User: The target is a response regulator receiver domain-containing protein from Sphingobacteriaceae.

Target sequence: MEKIIYVVEDNIDISELIIIILKDAGFQVNAAATVDGFYKLLETRMPDLILLDIMLPDGNGVEVCNDLKQKKAFRNVPLILMSAHAKMSVIARECPANDFIAKPFDIFELTDKVNVQLAS

Starting nanobody, numbered sequentially: QVQLVETGGGLVQPGGSLRLSCAASGFTFDDGWLGWARQVPGKGLEWVSYIRKDGIAYYQSSVKGRFTISRDNAKSTVYLQMNSLKPEDTAVYYCARVKIIRDSDGSSDVQRYWGQGTQVTVSS

Predicted complex (target, then binder):
Amino acid sequence: MEKIIYVVEDNIDISELIIIILKDAGFQVNAAATVDGFYKLLETRMPDLILLDIMLPDGNGVEVCNDLKQKKAFRNVPLILMSAHAKMSVIARECPANDFIAKPFDIFELTDKVNVQLAS
Amino acid sequence: QVQLVETGGGLVQPGGSLRLSCAASGFTFDDGWLGWARQVPGKGLEWVSYIRKDGIAYYQSSVKGRFTISRDNAKSTVYLQMNSLKPEDTAVYYCARVKIIRDSDGSSDVQRYWGQGTQVTVSS
Repeated sequence: MEKIIYVVEDNIDISELIIIILKDAGFQVNAAATVDGFYKLLETRMPDLILLDIMLPDGNGVEVCNDLKQKKAFRNVPLILMSAHAKMSVIARECPANDFIAKPFDIFELTDKVNVQLAS
Repeated sequence: QVQLVETGGGLVQPGGSLRLSCAASGFTFDDGWLGWARQVPGKGLEWVSYIRKDGIAYYQSSVKGRFTISRDNAKSTVYLQMNSLKPEDTAVYYCARVKIIRDSDGSSDVQRYWGQGTQVTVSS
């Protein structure tokens, strides 16, 4: 059974690159460009992993991460935050994300982090 | 019918350079993503580089700084300039077109169109 990854990224080019990388790694991928679109995806199916950008047009990914991780259904769903900002250590103290990826990322860094989280 | 034809492979010594070319036809060249992947002996297919329609490029870490992908939209051609070649770069290199298919329910798929491949051998 293929694992399903939800990707929340408003930049269409970054989103497409992530889709290409993850599909090549054998994952199913659902993508949303907004917080609202992401919550709509959650209404239909639970993902095996969430990739979530911090800066979204209708919200903050750190706040979304905190909200989700308070819910029993999501406590065991790995969540990786994506950030263009250099302050990853500050972000790590403010939310219980499972890992973080700095943008720009190399082609295999994303797949490696996803695989580590799904293996645990 | 999508067609991708690679040229420019060959035998080169470590530290040398090669330039791969990929002539494309059968699709709107300035639409979507193009890239290079390689089949390393004893390993599966691995992506090397992607290039967006506006020329923004992405690389795997092992080739970053040594390889440069570029595209010439007027000539419908994508290039891979390979410098400082290492024996580990020995592979069949494939040019690819990558198209994203998005469903209304948010699901995404990728269609890939491949060339025939060109052999690159880095050996003393």

All structures and binding outcomes here are predictions, untested by experiment.

What does p.Tyr58Phe + p.Ser108Ala do to the binder?

Reply: Tyr58 in CDR2 rests on target Leu17; Ser108 in CDR3 touches target Ile19 and pairs backbones with Val29. The mutant is predicted to bind better and becomes the parent sequence. Those contacts persist, and Phe58 also reaches target Ile107. Shedding hydroxyls may suit these nonpolar neighbors, though neither replacement is isolated.

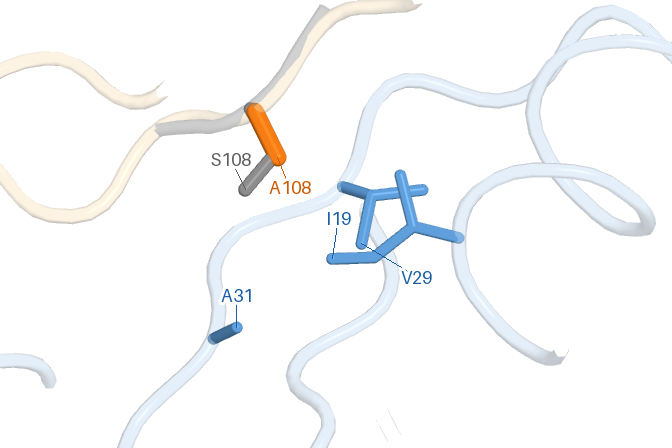
Binder p.Ser108Ala beside target Ile19, Val29 and Ala31, with the old side chain gray, the new orange and the target blue. These views use one predicted model apiece and draw its polar contacts as dashes; a bond that most other predictions lack is treated as absent in the text.

User: What about p.Trp33Ile + p.Phe58Leu + p.Gly106Tyr?

Reply: Trp33 in CDR1 hydrogen-bonds to target Glu16 and covers Leu17 and Ile20. Phe58 touches target Leu17 and Ile107, and Gly106 in CDR3 pairs backbones with target Ala31. Computed binding goes down sharply. Ile33 loses Glu16, and Leu58 only grazes the target. Tyr106 adds target Ala32, Gly37 and Leu41, but binder Ala108 loses its hold on Ile19 and Val29. Smaller side chains at 33 and 58 and a shifted loop may share the blame.

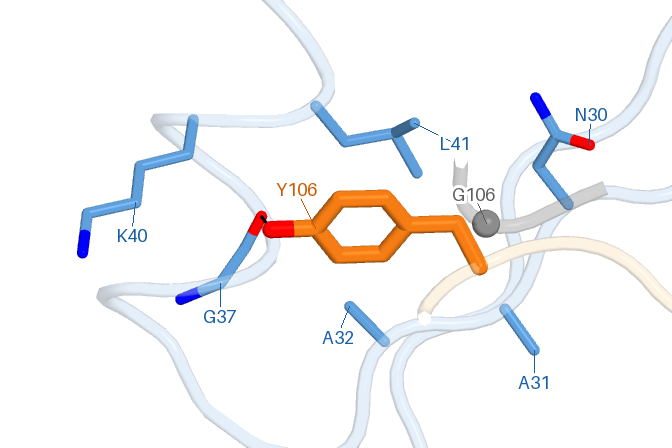
Binder p.Gly106Tyr near target Ala31, Ala32, Gly37 and Leu41.

User: And p.Trp33Arg + p.Val98Leu?

Reply: Trp33 spans target Glu16, Leu17 and Ile20, and Val98 in CDR3 also meets Ile20. The calculation disfavors this pair. Arg33 forms a salt bridge with Glu16 but leaves Leu17, while Leu98 has no stable contact. The charge pair probably cannot replace the broad indole ring.

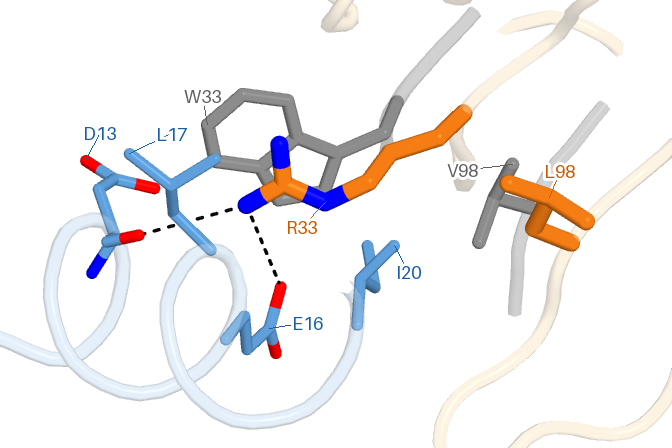
Binder p.Trp33Arg + p.Val98Leu facing target Glu16, Leu17 and Ile20.

User: What does p.Val98Leu do alone?

Reply: Val98 lies against target Ile20. The predicted effect is positive, and this becomes the parent sequence. Leu98 keeps that contact, perhaps filling the space better, and binder Asp109 settles against target Lys23. This points to Arg33 as the previous mutant's liability.

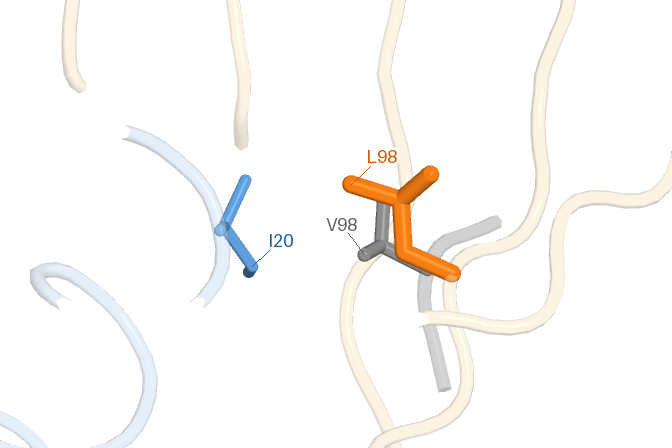
Binder p.Val98Leu beside target Ile20.

User: How does p.Phe58Leu + p.Leu98Phe + p.Gly106Pro fare?

Reply: Phe58, Leu98 and Gly106 meet target Leu17, Ile20 and Ala31, respectively. The mutant is predicted to bind far worse. It has no reliable placement, so new contacts cannot be read. Proline lacks an amide hydrogen and could disrupt backbone pairing, but any of the three may contribute.

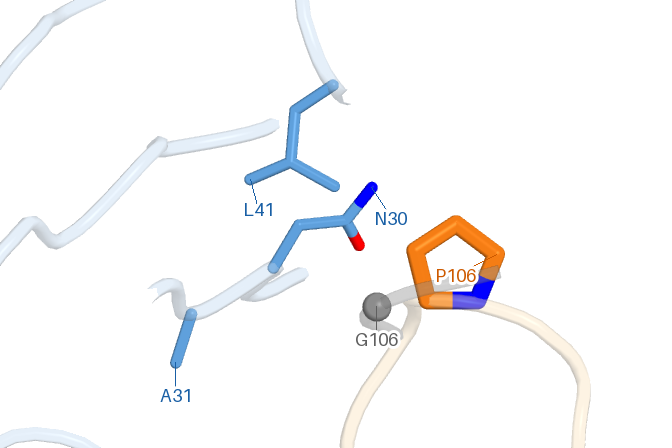
Binder p.Gly106Pro with target Asn30, Ala31 and Leu41.

User: What happens with p.Val110Trp?

Reply: Val110 in CDR3 nestles among target Ile19, Ile20 and Lys23. This replacement is computed to be highly unfavorable. Trp110 trades Ile19 for target Asp24, and binder Asp109 no longer presses against Lys23. The ring is probably too large for valine's niche.

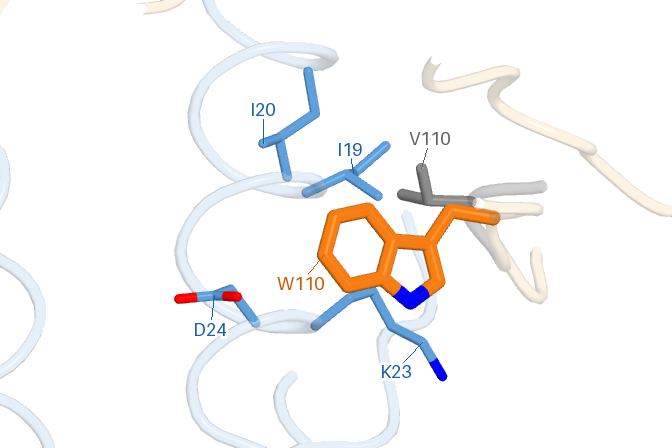
Binder p.Val110Trp among target Ile19, Ile20, Lys23 and Asp24.

User: And p.Trp33Phe + p.Asp109Tyr + p.Arg112Lys?

Reply: Trp33 hydrogen-bonds to target Glu16, while CDR3's Asp109 and Arg112 form salt bridges with target Lys23 and Asp24. The calculation strongly disfavors this mutant, and its docking is uncertain. Losing the indole's hydrogen bond and aspartate's charge are plausible causes that cannot be separated here.

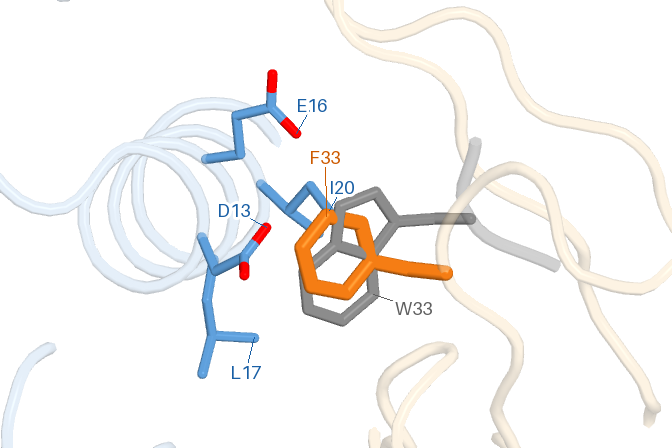
Binder p.Trp33Phe with target Asp13, Glu16, Leu17 and Ile20.

User: What about p.Arg52Ser + p.Asp54Ser + p.Gln111Glu?

Reply: In CDR2, Arg52 forms a salt bridge with target Asp13, while Asp54 puts a like charge near that aspartate. Gln111 in CDR3 has no lasting contact. Computed binding goes up, and all three replacements join the parent sequence. Both serines hydrogen-bond to Asp13, while Glu111 stays unengaged. Binder Lys53 gains a salt bridge to target Glu16, binder Ile56 meets Asp13, and binder Ser61 makes a backbone hydrogen bond to target Asp106. Relieving repulsion may let CDR2 sit closer.

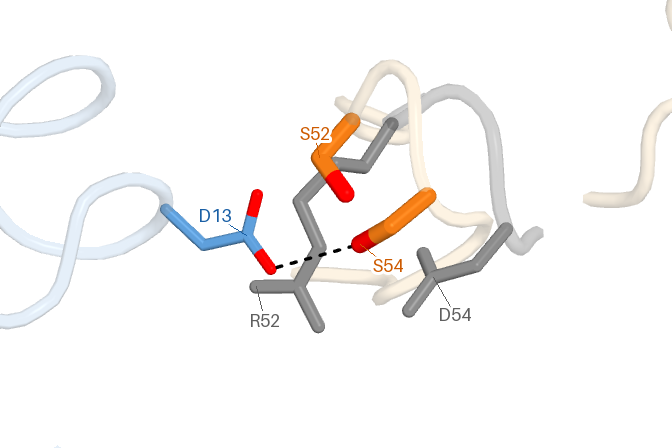
Binder p.Arg52Ser + p.Asp54Ser around target Asp13.

User: How about p.Lys53Arg + p.Arg102Tyr?

Reply: Lys53 pairs with target Glu16, and Arg102 in CDR3 hydrogen-bonds to target Ser15. Predicted binding is about the same, so the parent sequence stays. Arg53 preserves the salt bridge, while Tyr102 bonds to Glu16 and touches target Ile19, apparently an even exchange.

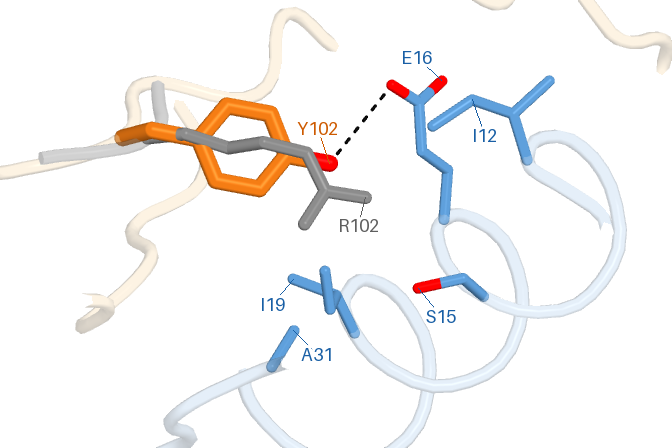
Binder p.Arg102Tyr near target Ser15, Glu16 and Ile19.

User: And p.Leu34Met + p.Asp105Thr + p.Ser107Gly?

Reply: Leu34 in CDR1 has no regular target partner. In CDR3, Asp105 makes a backbone hydrogen bond to target Asn30, and Ser107 skims target Val29 and Asn30. The predicted effect is roughly neutral. Met34 remains unengaged, and Thr105 and Gly107 only brush the target, suggesting that the bond to Asn30 matters little.

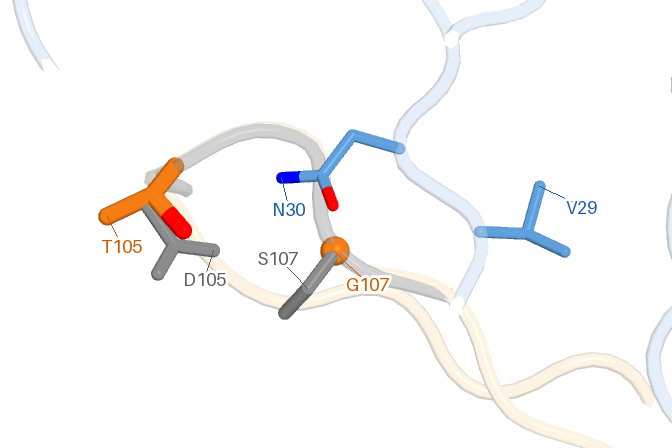
Binder p.Asp105Thr + p.Ser107Gly beside target Val29 and Asn30.

User: What does p.Ser107Gly do by itself?

Reply: Ser107 scarcely reaches target Val29 and Asn30. Computed binding holds about level. Glycine makes the same faint contacts, so the serine side chain seems dispensable.

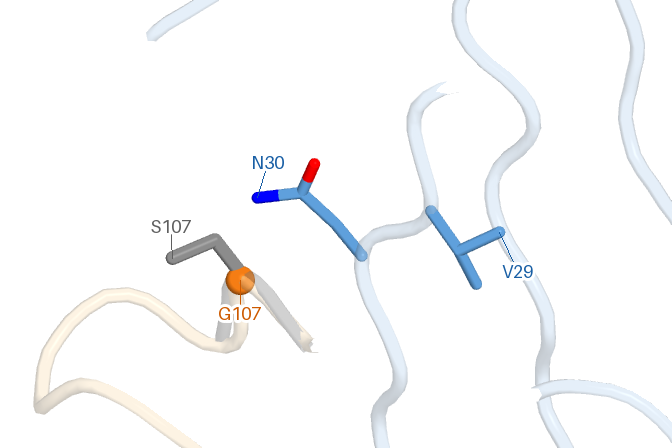
Binder p.Ser107Gly beside target Val29 and Asn30.

User: What about p.Ser52Tyr + p.Asp109Tyr + p.Arg112Trp?

Reply: Ser52 hydrogen-bonds to target Asp13, and Asp109 and Arg112 pair with target Lys23 and Asp24. The predicted effect is strongly negative. No dependable binding geometry emerges; removing both salt bridges while adding three bulky rings may be responsible.

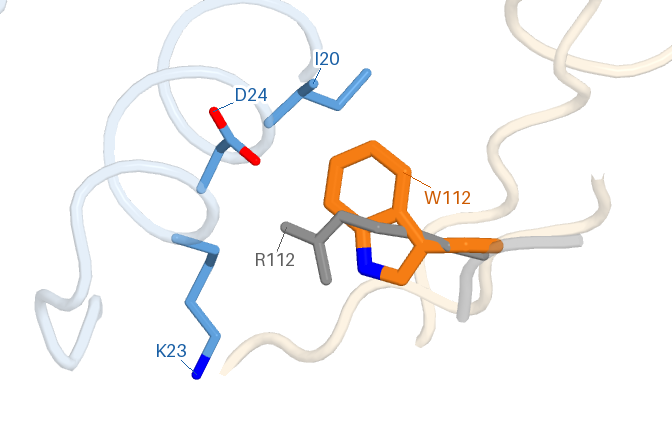
Binder p.Arg112Trp with target Ile20, Lys23 and Asp24.

User: And p.Arg102Tyr alone?

Reply: Arg102 hydrogen-bonds to target Ser15. The calculation shows no clear preference. Tyr102 again bonds to target Glu16 and leans on Ile19, which probably offsets losing Ser15.

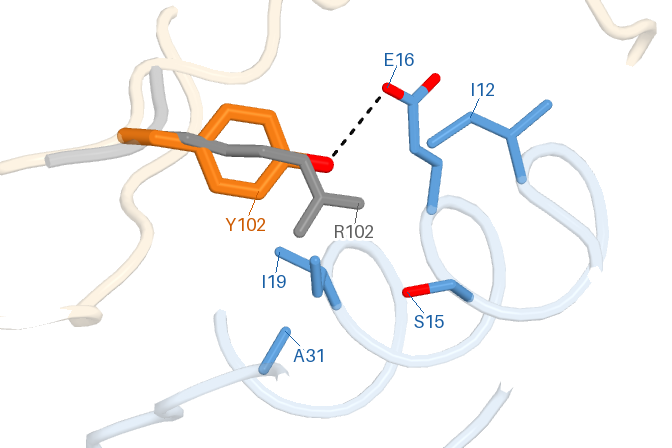
Binder p.Arg102Tyr with target Ile12, Ser15, Glu16 and Ile19.

User: How does p.Tyr50Trp + p.Ala108Met + p.Arg112Tyr compare?

Reply: Tyr50 in CDR2 covers target Leu17, Ile20 and Ile107. Ala108 meets target Ile19 and Val29, and Arg112 pairs with target Asp24. The mutant is predicted to bind about equally well. Trp50 covers the same patch, and Met108 extends to target Asn30 and Ala31. However, Tyr112 gives up the salt bridge, and binder Ile100 and Val110 lose Ile19. Gains and losses may cancel.

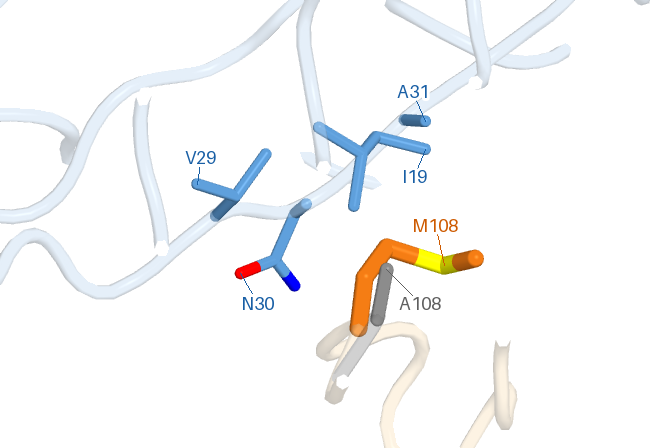
Binder p.Ala108Met near target Ile19, Val29, Asn30 and Ala31.

User: What about p.Tyr59Ile + p.Ile100His?

Reply: Tyr59 in CDR2 grazes target Asp106 and Ile107, while Ile100 in CDR3 sits on target Glu16, Ile19 and Ile20. Computed binding is essentially unchanged. Ile59 stays peripheral. His100 keeps all three neighbors and hydrogen-bonds to Glu16's backbone, perhaps balancing binder Val110's lost contact with target Lys23.

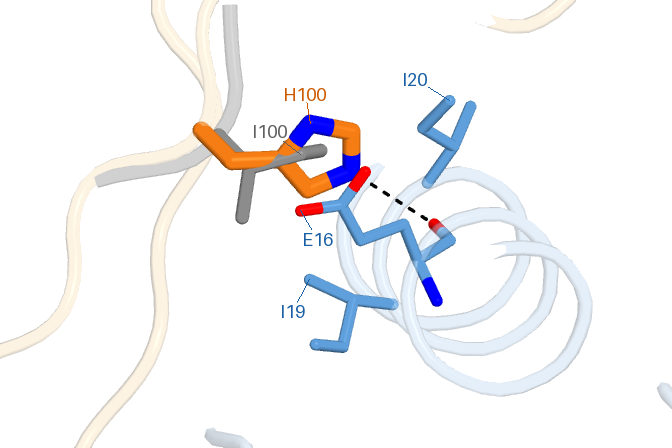
Binder p.Ile100His facing target Glu16, Ile19 and Ile20.

User: Which design is best overall, and what does this target want?

Reply: The best carries p.Arg52Ser + p.Asp54Ser + p.Tyr58Phe + p.Val98Leu + p.Ser108Ala + p.Gln111Glu. It is predicted to bind far better than the start, with a confidently modelled interface.

Final sequence: QVQLVETGGGLVQPGGSLRLSCAASGFTFDDGWLGWARQVPGKGLEWVSYISKSGIAFYQSSVKGRFTISRDNAKSTVYLQMNSLKPEDTAVYYCARLKIIRDSDGSADVERYWGQGTQVTVSS

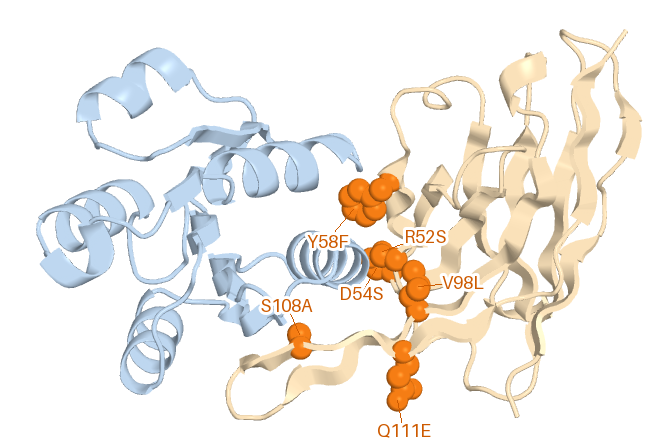
The final complex, with the target pale blue, the binder pale orange and side chains differing from the start as orange spheres.

The predictions favor nonpolar cover for target helix residues Leu17, Ile19 and Ile20, supplied by binder aromatics Trp33, Tyr50 and Phe58 and aliphatics Leu98, Ile100, Ala108 and Val110. Around this core, they favor small, neutral hydrogen-bond donors at binder 52 and 54, facing target Asp13. Binder Lys53, Asp109 and Arg112 complement the charges of target Glu16, Lys23 and Asp24, while binder Gly106 and Ala108 pair backbones with target Ala31 and Val29.

Binder positions 102 and 107 tolerate the replacements tried, without predicted gain. The calculations argue against arginine at 33, tryptophan at 110 and, on less direct evidence, combinations that disturb CDR3's backbone pairing or replace both Asp109 and Arg112.